Engineer: The site is a mostly helical face where tryptophan, phenylalanine and leucine lie among lysines and glutamates. A binder has to cover those greasy side chains while giving the charged ones partners or access to water. The target is a YlxR family protein from Mycoplasmatota, possibly just one domain of it, and the binder is an antibody Fv.

Target sequence: MKNEINYTRKCIATNQIVPINQLVRFDFVRSTNTVTLDLQKDKKGRGAYFIPATKNWELICKSRALNRTFKANISKETYEELFKQLQEVLHEQEK

Starting Fv: VH: QVQLQESGPGLVKPSETLSLTCTVSGFLFNVHYWSWIRQPPGKGLEWIGYISPSEKTKFHSPLKSRVTISVDTSKNQFSLKLSSVTAADTAVYYCAKNFVILPNPNLVVFLLDYWGQGTLVTVSS VL: DIQMTQSPSSLSASVGDRVTITCRASENINGKLAWYQQKQGKAPKLLLYAVSYLEDGVPSRFSGSGSGTDYTLTISSLQPEDFATYFCQHASSSSSTFGQGTKLEIK

Computed backbone of the complex, before any changes:
């Protein structure tokens, strides 16, 4: 079998550097100022990553980490929509 | 700095409703799951249930018919009601914050990373 | 609901000993397993999750292993502060059951 993916990225919540398979990717497209969840890690925008945990999402919200990371005005409504999608991902993984 | 604090009556009569409130500080209340757990004196831990950020609840099956968990987000509080109590419901009651994590792509775990100090509730005439 | 059975129920050991506590689930729980430590008169403290991940601040002498229905907590060299009751937990969104506990006492 092939070796697992061996590259790492920094979690924007904790600044820990971990293997990519432990991370969720956000994709940012500057021309539309949109942030989306990139579950397949195949979108072409600017990436940001975090270790998917409720306490890390809390850190992202408190610090507005997406705004800082993407150097963009990311709305409260965008944060709420992303959280809703993350909850659905967490629920789907339970099954 | 961060704190979960249980409050409520320490003595409840049989057949009545046990009612507890947990006051939370230091967390964003609306992004976390919140649990109640109990421990009869000298015995093990029994998870009672949780409430989600979307206010959906899940309960331990044997208790489900008697349990209500609710939130008051304006006060950063969540509450437990357990109806029709008996002596078997005498326990230390803990509130706790769930820590939900996906440590790899196909594994979600629901953990309890911050606990209140616990409050003893005795069911007695 | 899934039952979690711990063994032994109690254990006497000396400082420096290697200690192993087991937890058996009534069906495959796919690594949805956590361990908690509870000192007398205090709330439980999360130690390990997802079998082998250490919670922040937990000493590396604690380790976990297992899969399917059988899981193990190991303390490689017992310290005085490790005398406590240990609980495993099925850590699922649909069910969150604890084992009966293992009391670890000083010999």
């Amino acid at each position: 079998m092939k070796n697992e993916i061996n590259y790492t990225r920094k979690c924007i919540a904790t600044n820990q550097i971990v293997p990519i398979n432990q991370l969720v990717r956000f994709d940012f497209v500057r021309s539309t100022n949109t942030v989306t969840l990139d579950l397949q890690k195949d979108k072409k925008g600017r990436g940001a990553y975090f270790i998917p945990a409720t306490k890390n999402w809390e850190l992202i919200c408190k610090s507005r980490a997406l705004n800082r990371t993407f150097k963009a005005n990311i709305s409260k409504e965008t944060y709420e929509e992303l959280f809703k999608q993350l909850q659905e991902v967490l629920h789907e993984q339970e099954k | 700095q961060v704190q979960l604090q249980e409050s409520g009556p320490g003595l409840v009569k049989p057949s009545e409703t046990l009612s507890l409130t947990c006051t939370v500080s230091g967390f964003l209340f609306n992004v976390h799951y919140w649990s109640w757990i109990r421990q009869p004196p000298g015995k093990g831990l029994e998870w009672i249930g949780y409430i989600s950020p979307s206010e959906k609840t899940k309960f331990h099956s044997p208790l489900k018919s008697r349990v209500t968990i609710s939130v008051d987000t304006s006060k950063n509080q969540f509450s437990l009601k357990l109806s029709s109590v008996t002596a078997a419901d005498t326990a230390v009651y803990y509130c706790a914050k769930n820590f939900v994590i996906l440590p790899n792509p196909n594994l979600v775990v629901f953990l309890l990373d911050y606990w209140g100090q616990g409050t003893l509730v005795t069911v007695s005439s | 609901d899934i039952q979690m059975t711990q063994s032994p129920s109690s254990l006497s050991a000396s400082v420096g000993d290697r200690v192993t506590i087991t937890c058996r689930a009534s069906e495959n729980i796919n690594g949805k397993l956590a361990w908690y430590q509870q000192k007398q008169g205090k709330a439980p403290k999360l130690l390990l999750y997802a079998v082998s991940y250490l919670e922040d601040g937990v000493p590396s002498r604690f380790s976990g292993s297992g899969s399917g229905t059988d899981y193990t907590l190991t303390i490689s060299s017992l310290q005085p502060e490790d005398f406590a009751t240990y609980f495993c937990q099925h850590a699922s969104s649909s069910s969150s059951t604890f084992g009966q506990g293992t009391k670890l006492e000083i010999k």

Analyst: The structures and binding effects here are all computed, not measured, and may be mistaken. Numbering is sequential along each chain, with H: for heavy, L: for light and no prefix for the target. Each round is compared with the template, the best design so far.

Engineer: The first round is H:F27->Q, in CDR-H1, where the phenylalanine rests against E58. Could you say whether that is a favourable substitution?

Analyst: No, it is predicted to be strongly unfavourable. The variant has no reliable modelled pose, so its contacts are unknown. An aromatic residue here often supports the fold of CDR-H1, which a flexible, polar glutamine may fail to do.

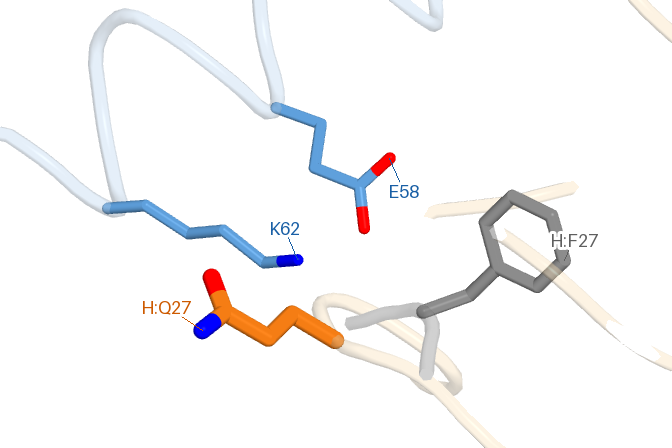
H:F27->Q overlaid on the template's pose near E58 and K62, with the old side chain gray, the new one orange and target residues blue. Each close-up shows one of several predicted models, with close polar atoms joined by dashes; the description keeps to bonds found in a majority of the models.

Engineer: H:V31, in the same loop, sits against W57, E58 and F83. True or false: H:V31->G changes binding very little.

Analyst: False; predicted binding deteriorates sharply, and no convincing pose emerges. Glycine removes the side chain covering that aromatic patch and loosens the backbone, and either effect could be costly.

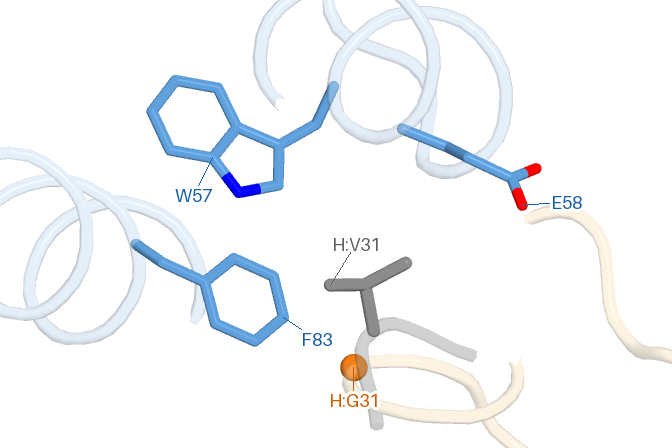
H:V31->G overlaid on the template's pose, with W57, E58 and F83.

Engineer: H:L28 lies against E58 and K62, and its backbone hydrogen-bonds to E58. Does the Fv bind better with H:L28->H?

Analyst: No, it is predicted to bind far worse, and its placement is uncertain. Glutamate and lysine have hydrocarbon stems beneath their charged tips, and leucine probably fits along them better than a flat, polar ring does.

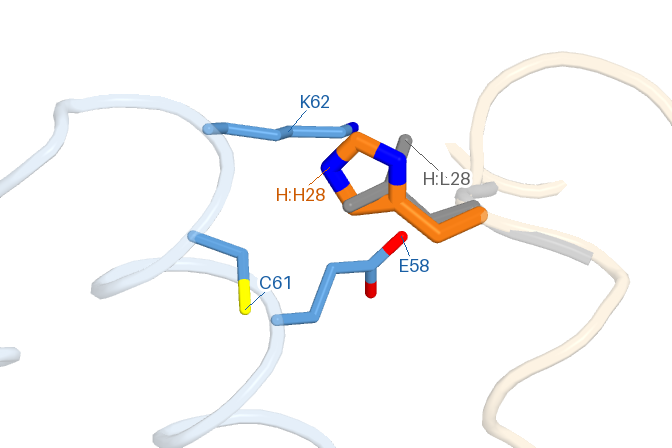
H:L28->H overlaid on the template's pose, with E58, C61 and K62.

Engineer: In CDR-L3, L:S92 only grazes E94. Would you call L:S92->T favourable?

Analyst: No, the prediction is very unfavourable. Threonine grazes E94 just as serine does, so the contacts do not explain such a large loss.

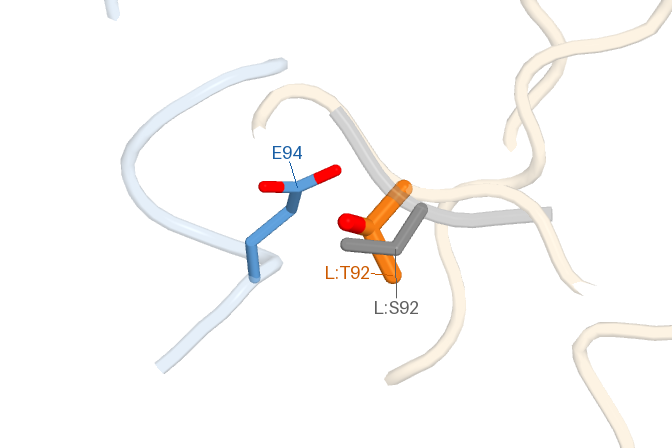
L:S92->T beside the target's E94.

Engineer: In CDR-H3, H:L102 makes a backbone-to-backbone hydrogen bond with P52 and nestles against P52, L90 and Q93. True or false: H:L102->I makes little difference.

Analyst: False; computed binding falls steeply, with no dependable pose. Isoleucine is as greasy as leucine but branches at the beta carbon, right beside the backbone. That may disturb the way this stretch lies against P52.

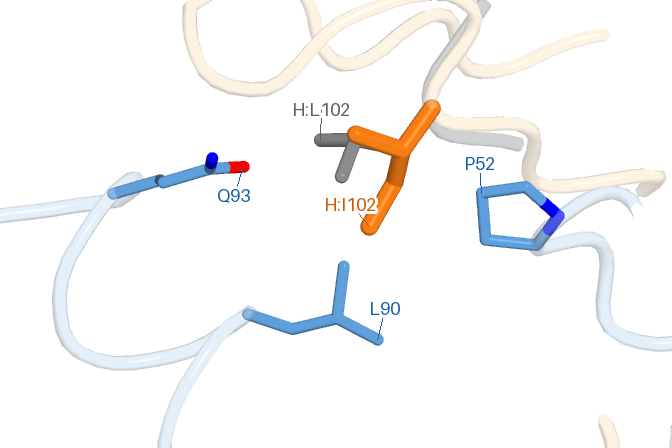
H:L102->I with the target's P52, L90 and Q93.

Engineer: Nearby, H:V100 hydrogen-bonds to T54 through its backbone and touches T54 and L90. Is binding better with H:V100->N?

Analyst: No, it is expected to be much worse. The Fv shifts: H:N100 still touches L90, but its backbone bonds to Q87 instead of T54. H:G26 loses its bond to K62 and H:L28 leaves E58, while new contacts form with E80, K84 and H91. A polar amide probably suits the spot between T54 and L90 poorly, and the new contacts do not appear to compensate.

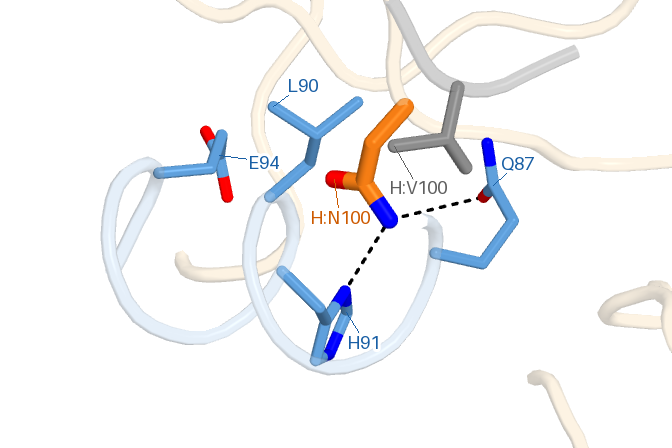
H:V100->N with Q87, L90, H91 and E94, the old binder overlaid on the new pose.

Engineer: Back to L:S92 and its glancing contact with E94. Could you say whether L:S92->I is favourable?

Analyst: No, it is predicted to be unfavourable, though less so than threonine. Isoleucine makes no lasting contact with the target. Both replacements are beta-branched and might strain the loop, but the contacts do not establish a cause.

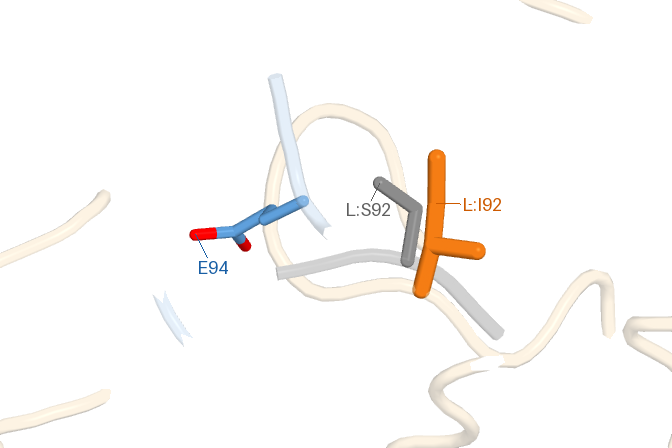
L:S92->I with the target's E94.

Engineer: L:E55, in CDR-L2, forms a salt bridge with the target's K55. True or false: L:E55->Q leaves binding much as it is.

Analyst: False; modelled binding deteriorates. The glutamine has no steady hold on the target, and K55 pairs with neighbouring L:D56 instead. Since glutamine keeps the shape but drops the charge, the charge probably matters, and the substitute bridge seems not to make up for it.

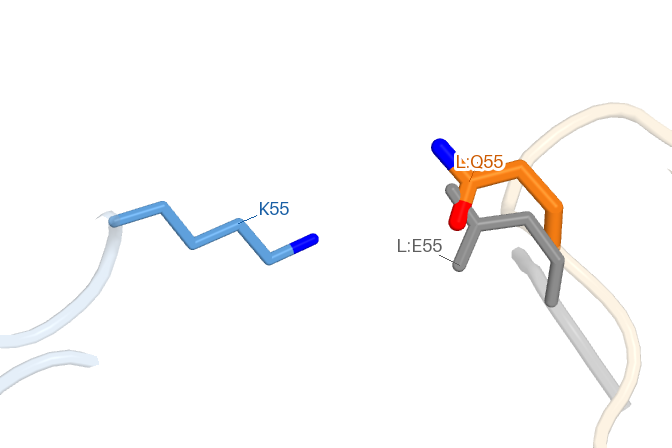
L:E55->Q with the target's K55.

Engineer: Take H:L28 again, lying along E58 and K62 with its backbone bonded to E58. Does H:L28->R give better binding?

Analyst: No, far worse in the prediction, which yields no trustworthy pose. Arginine could in principle pair with E58, but it also brings positive charge near K62. As with histidine, losing leucine's compact nonpolar shape is a plausible cause.

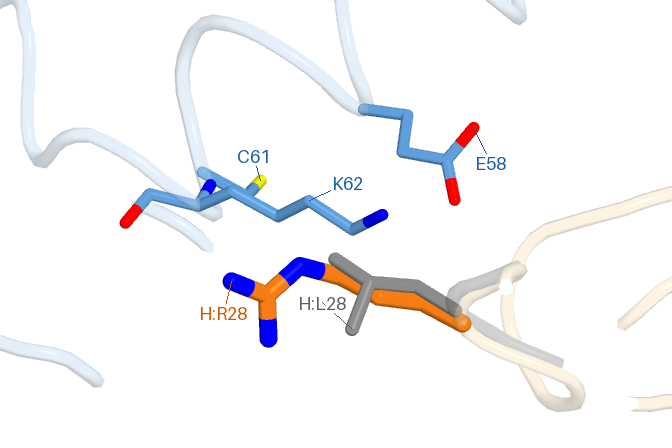
H:L28->R overlaid on the template's pose, with E58, C61 and K62.

Engineer: H:H32, in CDR-H1, leans on T54 and E58 and hydrogen-bonds to E58. Is H:H32->S a favourable change?

Analyst: No, it is computed to be highly unfavourable, and the pose is unresolved. Serine can donate a hydrogen bond, but it may be too short to reach E58 from here.

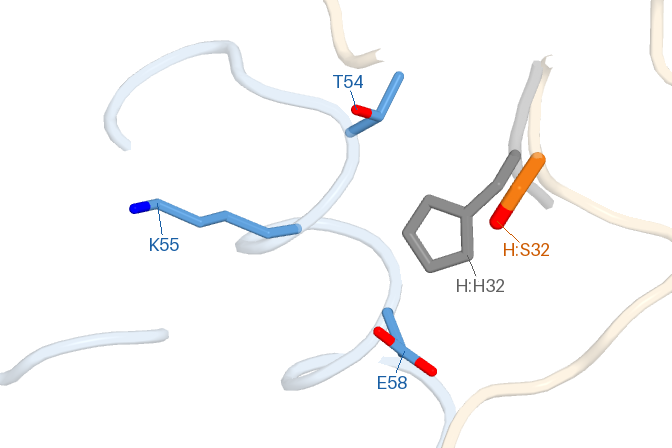
H:H32->S overlaid on the template's pose, with T54, K55 and E58.

Engineer: In CDR-H2, H:P53 meets F83 and Q87. True or false: H:P53->Y has little effect on binding.

Analyst: False; binding is predicted to weaken. Tyrosine finds no stable contact, and over in CDR-H3 the backbone of H:P105 loses a hydrogen bond to Q93. The small, rigid proline probably both shapes its turn and fits against F83 in a way the larger ring cannot.

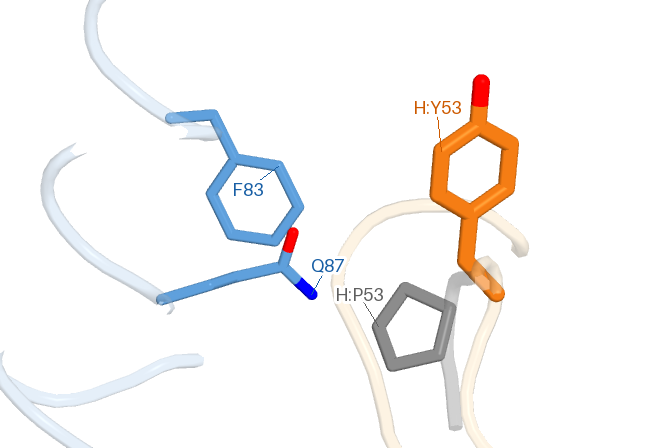
H:P53->Y with the target's F83 and Q87.

Engineer: H:F99, in CDR-H3, presses on A53 and K55. Does the Fv bind better with H:F99->L?

Analyst: Yes, it is predicted to bind better, and this variant becomes the template. Leucine keeps the contact with K55 and gives up A53, so added contact does not explain the gain. A smaller nonpolar group may simply sit more comfortably along the lysine's stem.

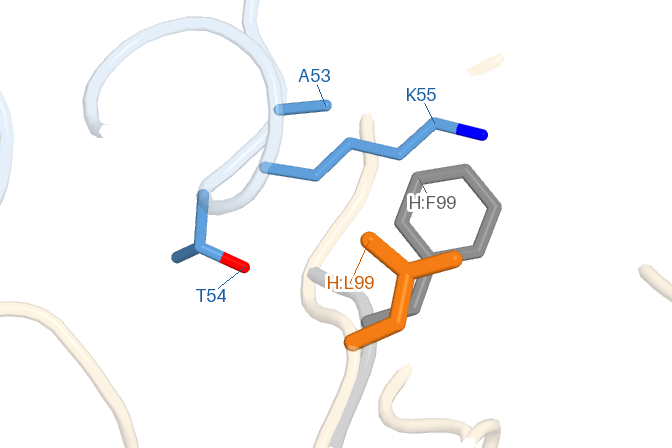
H:F99->L with the target's A53, T54 and K55.

Engineer: On this template, H:L28 still touches E58 and K62 and keeps its backbone bond to E58. Could you say whether H:L28->F is favourable?

Analyst: No, it is strongly unfavourable in the prediction. The Fv moves, taking the phenylalanine to E80. H:V31 trades W57 and E58 for E80 and K84, H:H32 meets F83, and H:G26 loses its bond to K62. With histidine, arginine and phenylalanine all faring badly, the position seems to need leucine's size and shape, beyond mere greasiness.

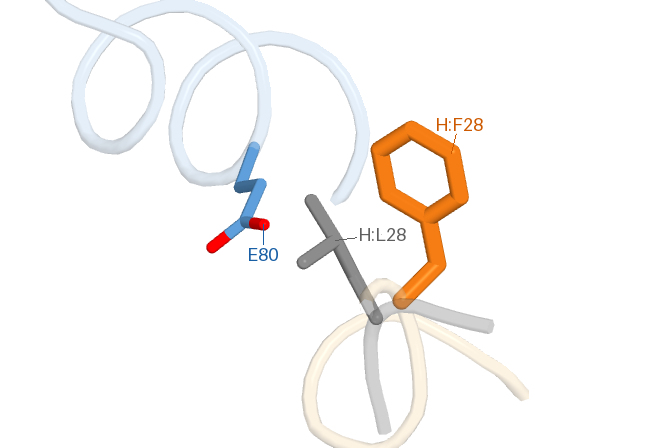
H:L28->F with E80, the old binder overlaid on the new pose.

Engineer: H:L102 now touches P52 and L90 and retains its backbone bond with P52. True or false: H:L102->Y changes binding very little.

Analyst: True, as predicted, so the template stays. Tyrosine covers P52 and L90, though without the backbone bond. H:Y33 gains contact with H91, while H:V100 loses L90, H:V108 loses Q93 and H:F110 loses E94. The position apparently accepts extra bulk, which fits the idea that isoleucine's difficulty is its branching.

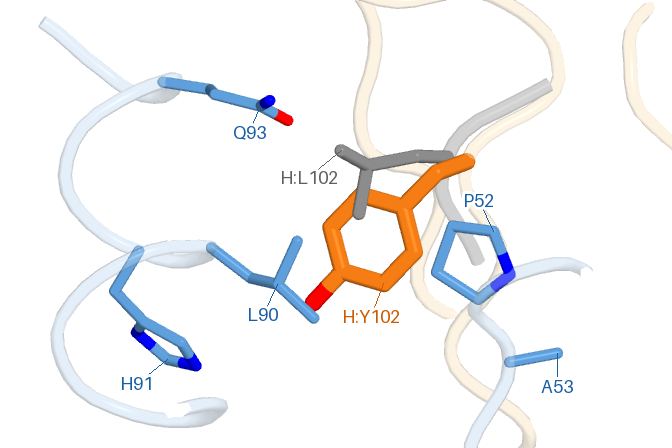
H:L102->Y with the target's P52, A53, L90, H91 and Q93.

Engineer: Further along CDR-H3, H:P105 only brushes N21 and Q93 in the current template. Is binding better with H:P105->L?

Analyst: Yes, predicted binding is better, and the substitution joins H:F99->L in the template. Leucine settles against P52, although H:L102 lets go of L90 and H:F110 of E94. The longer side chain probably buries nonpolar surface that proline cannot reach, and the freed backbone may help too.

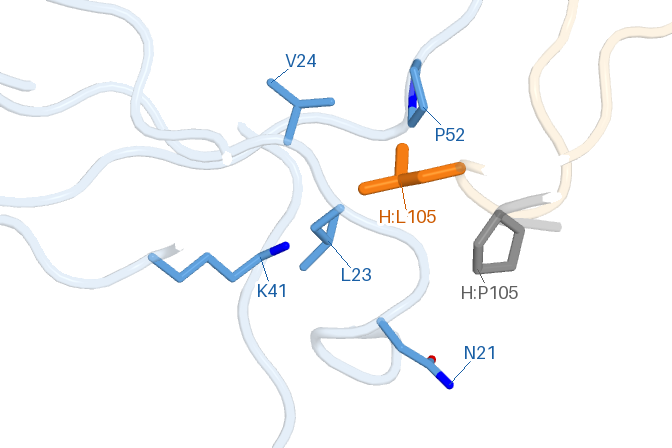
H:P105->L with the target's N21, L23, V24, K41 and P52.

Engineer: H:H32 still leans on T54 and E58 and hydrogen-bonds to E58. Would you call H:H32->N favourable?

Analyst: It is predicted to be neutral, neither helpful nor harmful, so histidine stays. Asparagine keeps the hydrogen bond to E58 without the packing. Its amide nitrogen can reach about as far as histidine's nearer ring nitrogen. Set beside serine, this suggests that reaching E58 matters more than having a ring.

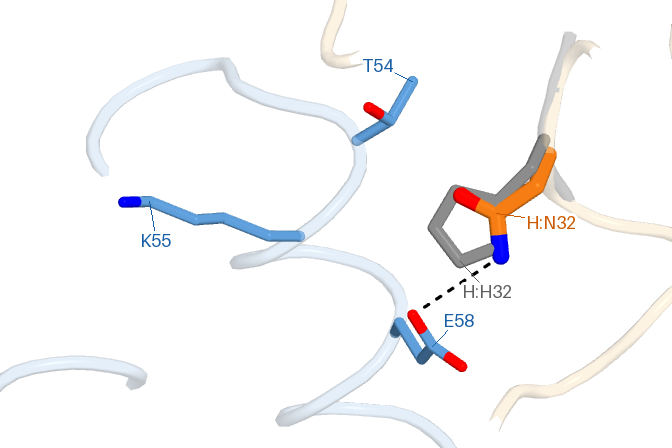
H:H32->N with the target's T54, K55 and E58.

Engineer: That ends the rounds. Which design comes out best?

Analyst: The one carrying H:F99->L and H:P105->L. It is predicted to bind far better than the starting Fv, and its modelled interface is confident.

Final Fv: VH: QVQLQESGPGLVKPSETLSLTCTVSGFLFNVHYWSWIRQPPGKGLEWIGYISPSEKTKFHSPLKSRVTISVDTSKNQFSLKLSSVTAADTAVYYCAKNLVILPNLNLVVFLLDYWGQGTLVTVSS VL: DIQMTQSPSSLSASVGDRVTITCRASENINGKLAWYQQKQGKAPKLLLYAVSYLEDGVPSRFSGSGSGTDYTLTISSLQPEDFATYFCQHASSSSSTFGQGTKLEIK

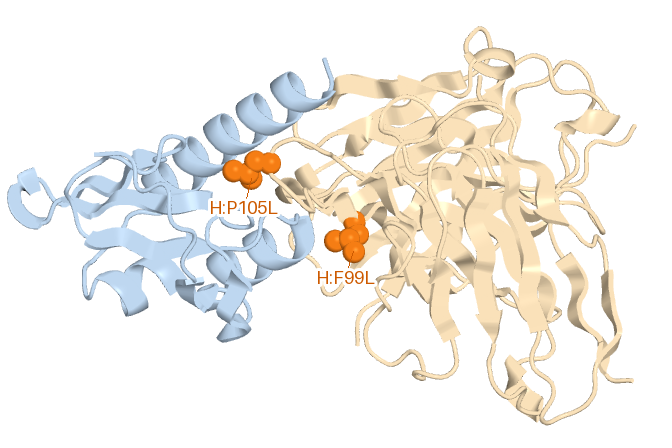
The whole final complex, with the target pale blue, the binder pale orange and the side chains that differ from the start as orange spheres.

Engineer: So what does this target want from a binder?

Analyst: The predictions favour an interface carried mainly by CDR-H1 and CDR-H3. In CDR-H1, they favour leucine at H:28 along E58 and K62, valine at H:31 over W57 and F83, and a donor long enough to reach E58 at H:32, either histidine or asparagine. H:F27 is worth keeping, perhaps as structural support. The backbone of H:G26 bonds to K62, H:Y33 bonds to Q87, and H:P53 adds a compact contact with F83 from CDR-H2.

In CDR-H3, they favour backbone hydrogen bonds from H:V100 to T54 and from H:L102 to P52, surrounded by nonpolar side chains. That means leucine at H:99 against K55, valine at H:100 against T54 and L90, leucine or tyrosine at H:102, and leucine at H:105 against P52. H:I101 covers A53 and H:V108 covers L90 and Q93, though neither is varied here.

On the light chain, they favour serine at L:92 and glutamate at L:55, although the salt bridge to K55 is not evident in the final model. They disfavour polar replacements at H:27, H:28 and H:100, shrinking H:31 to glycine or H:32 to serine, large rings at H:28 and H:53, and beta-branching at H:102 and L:92.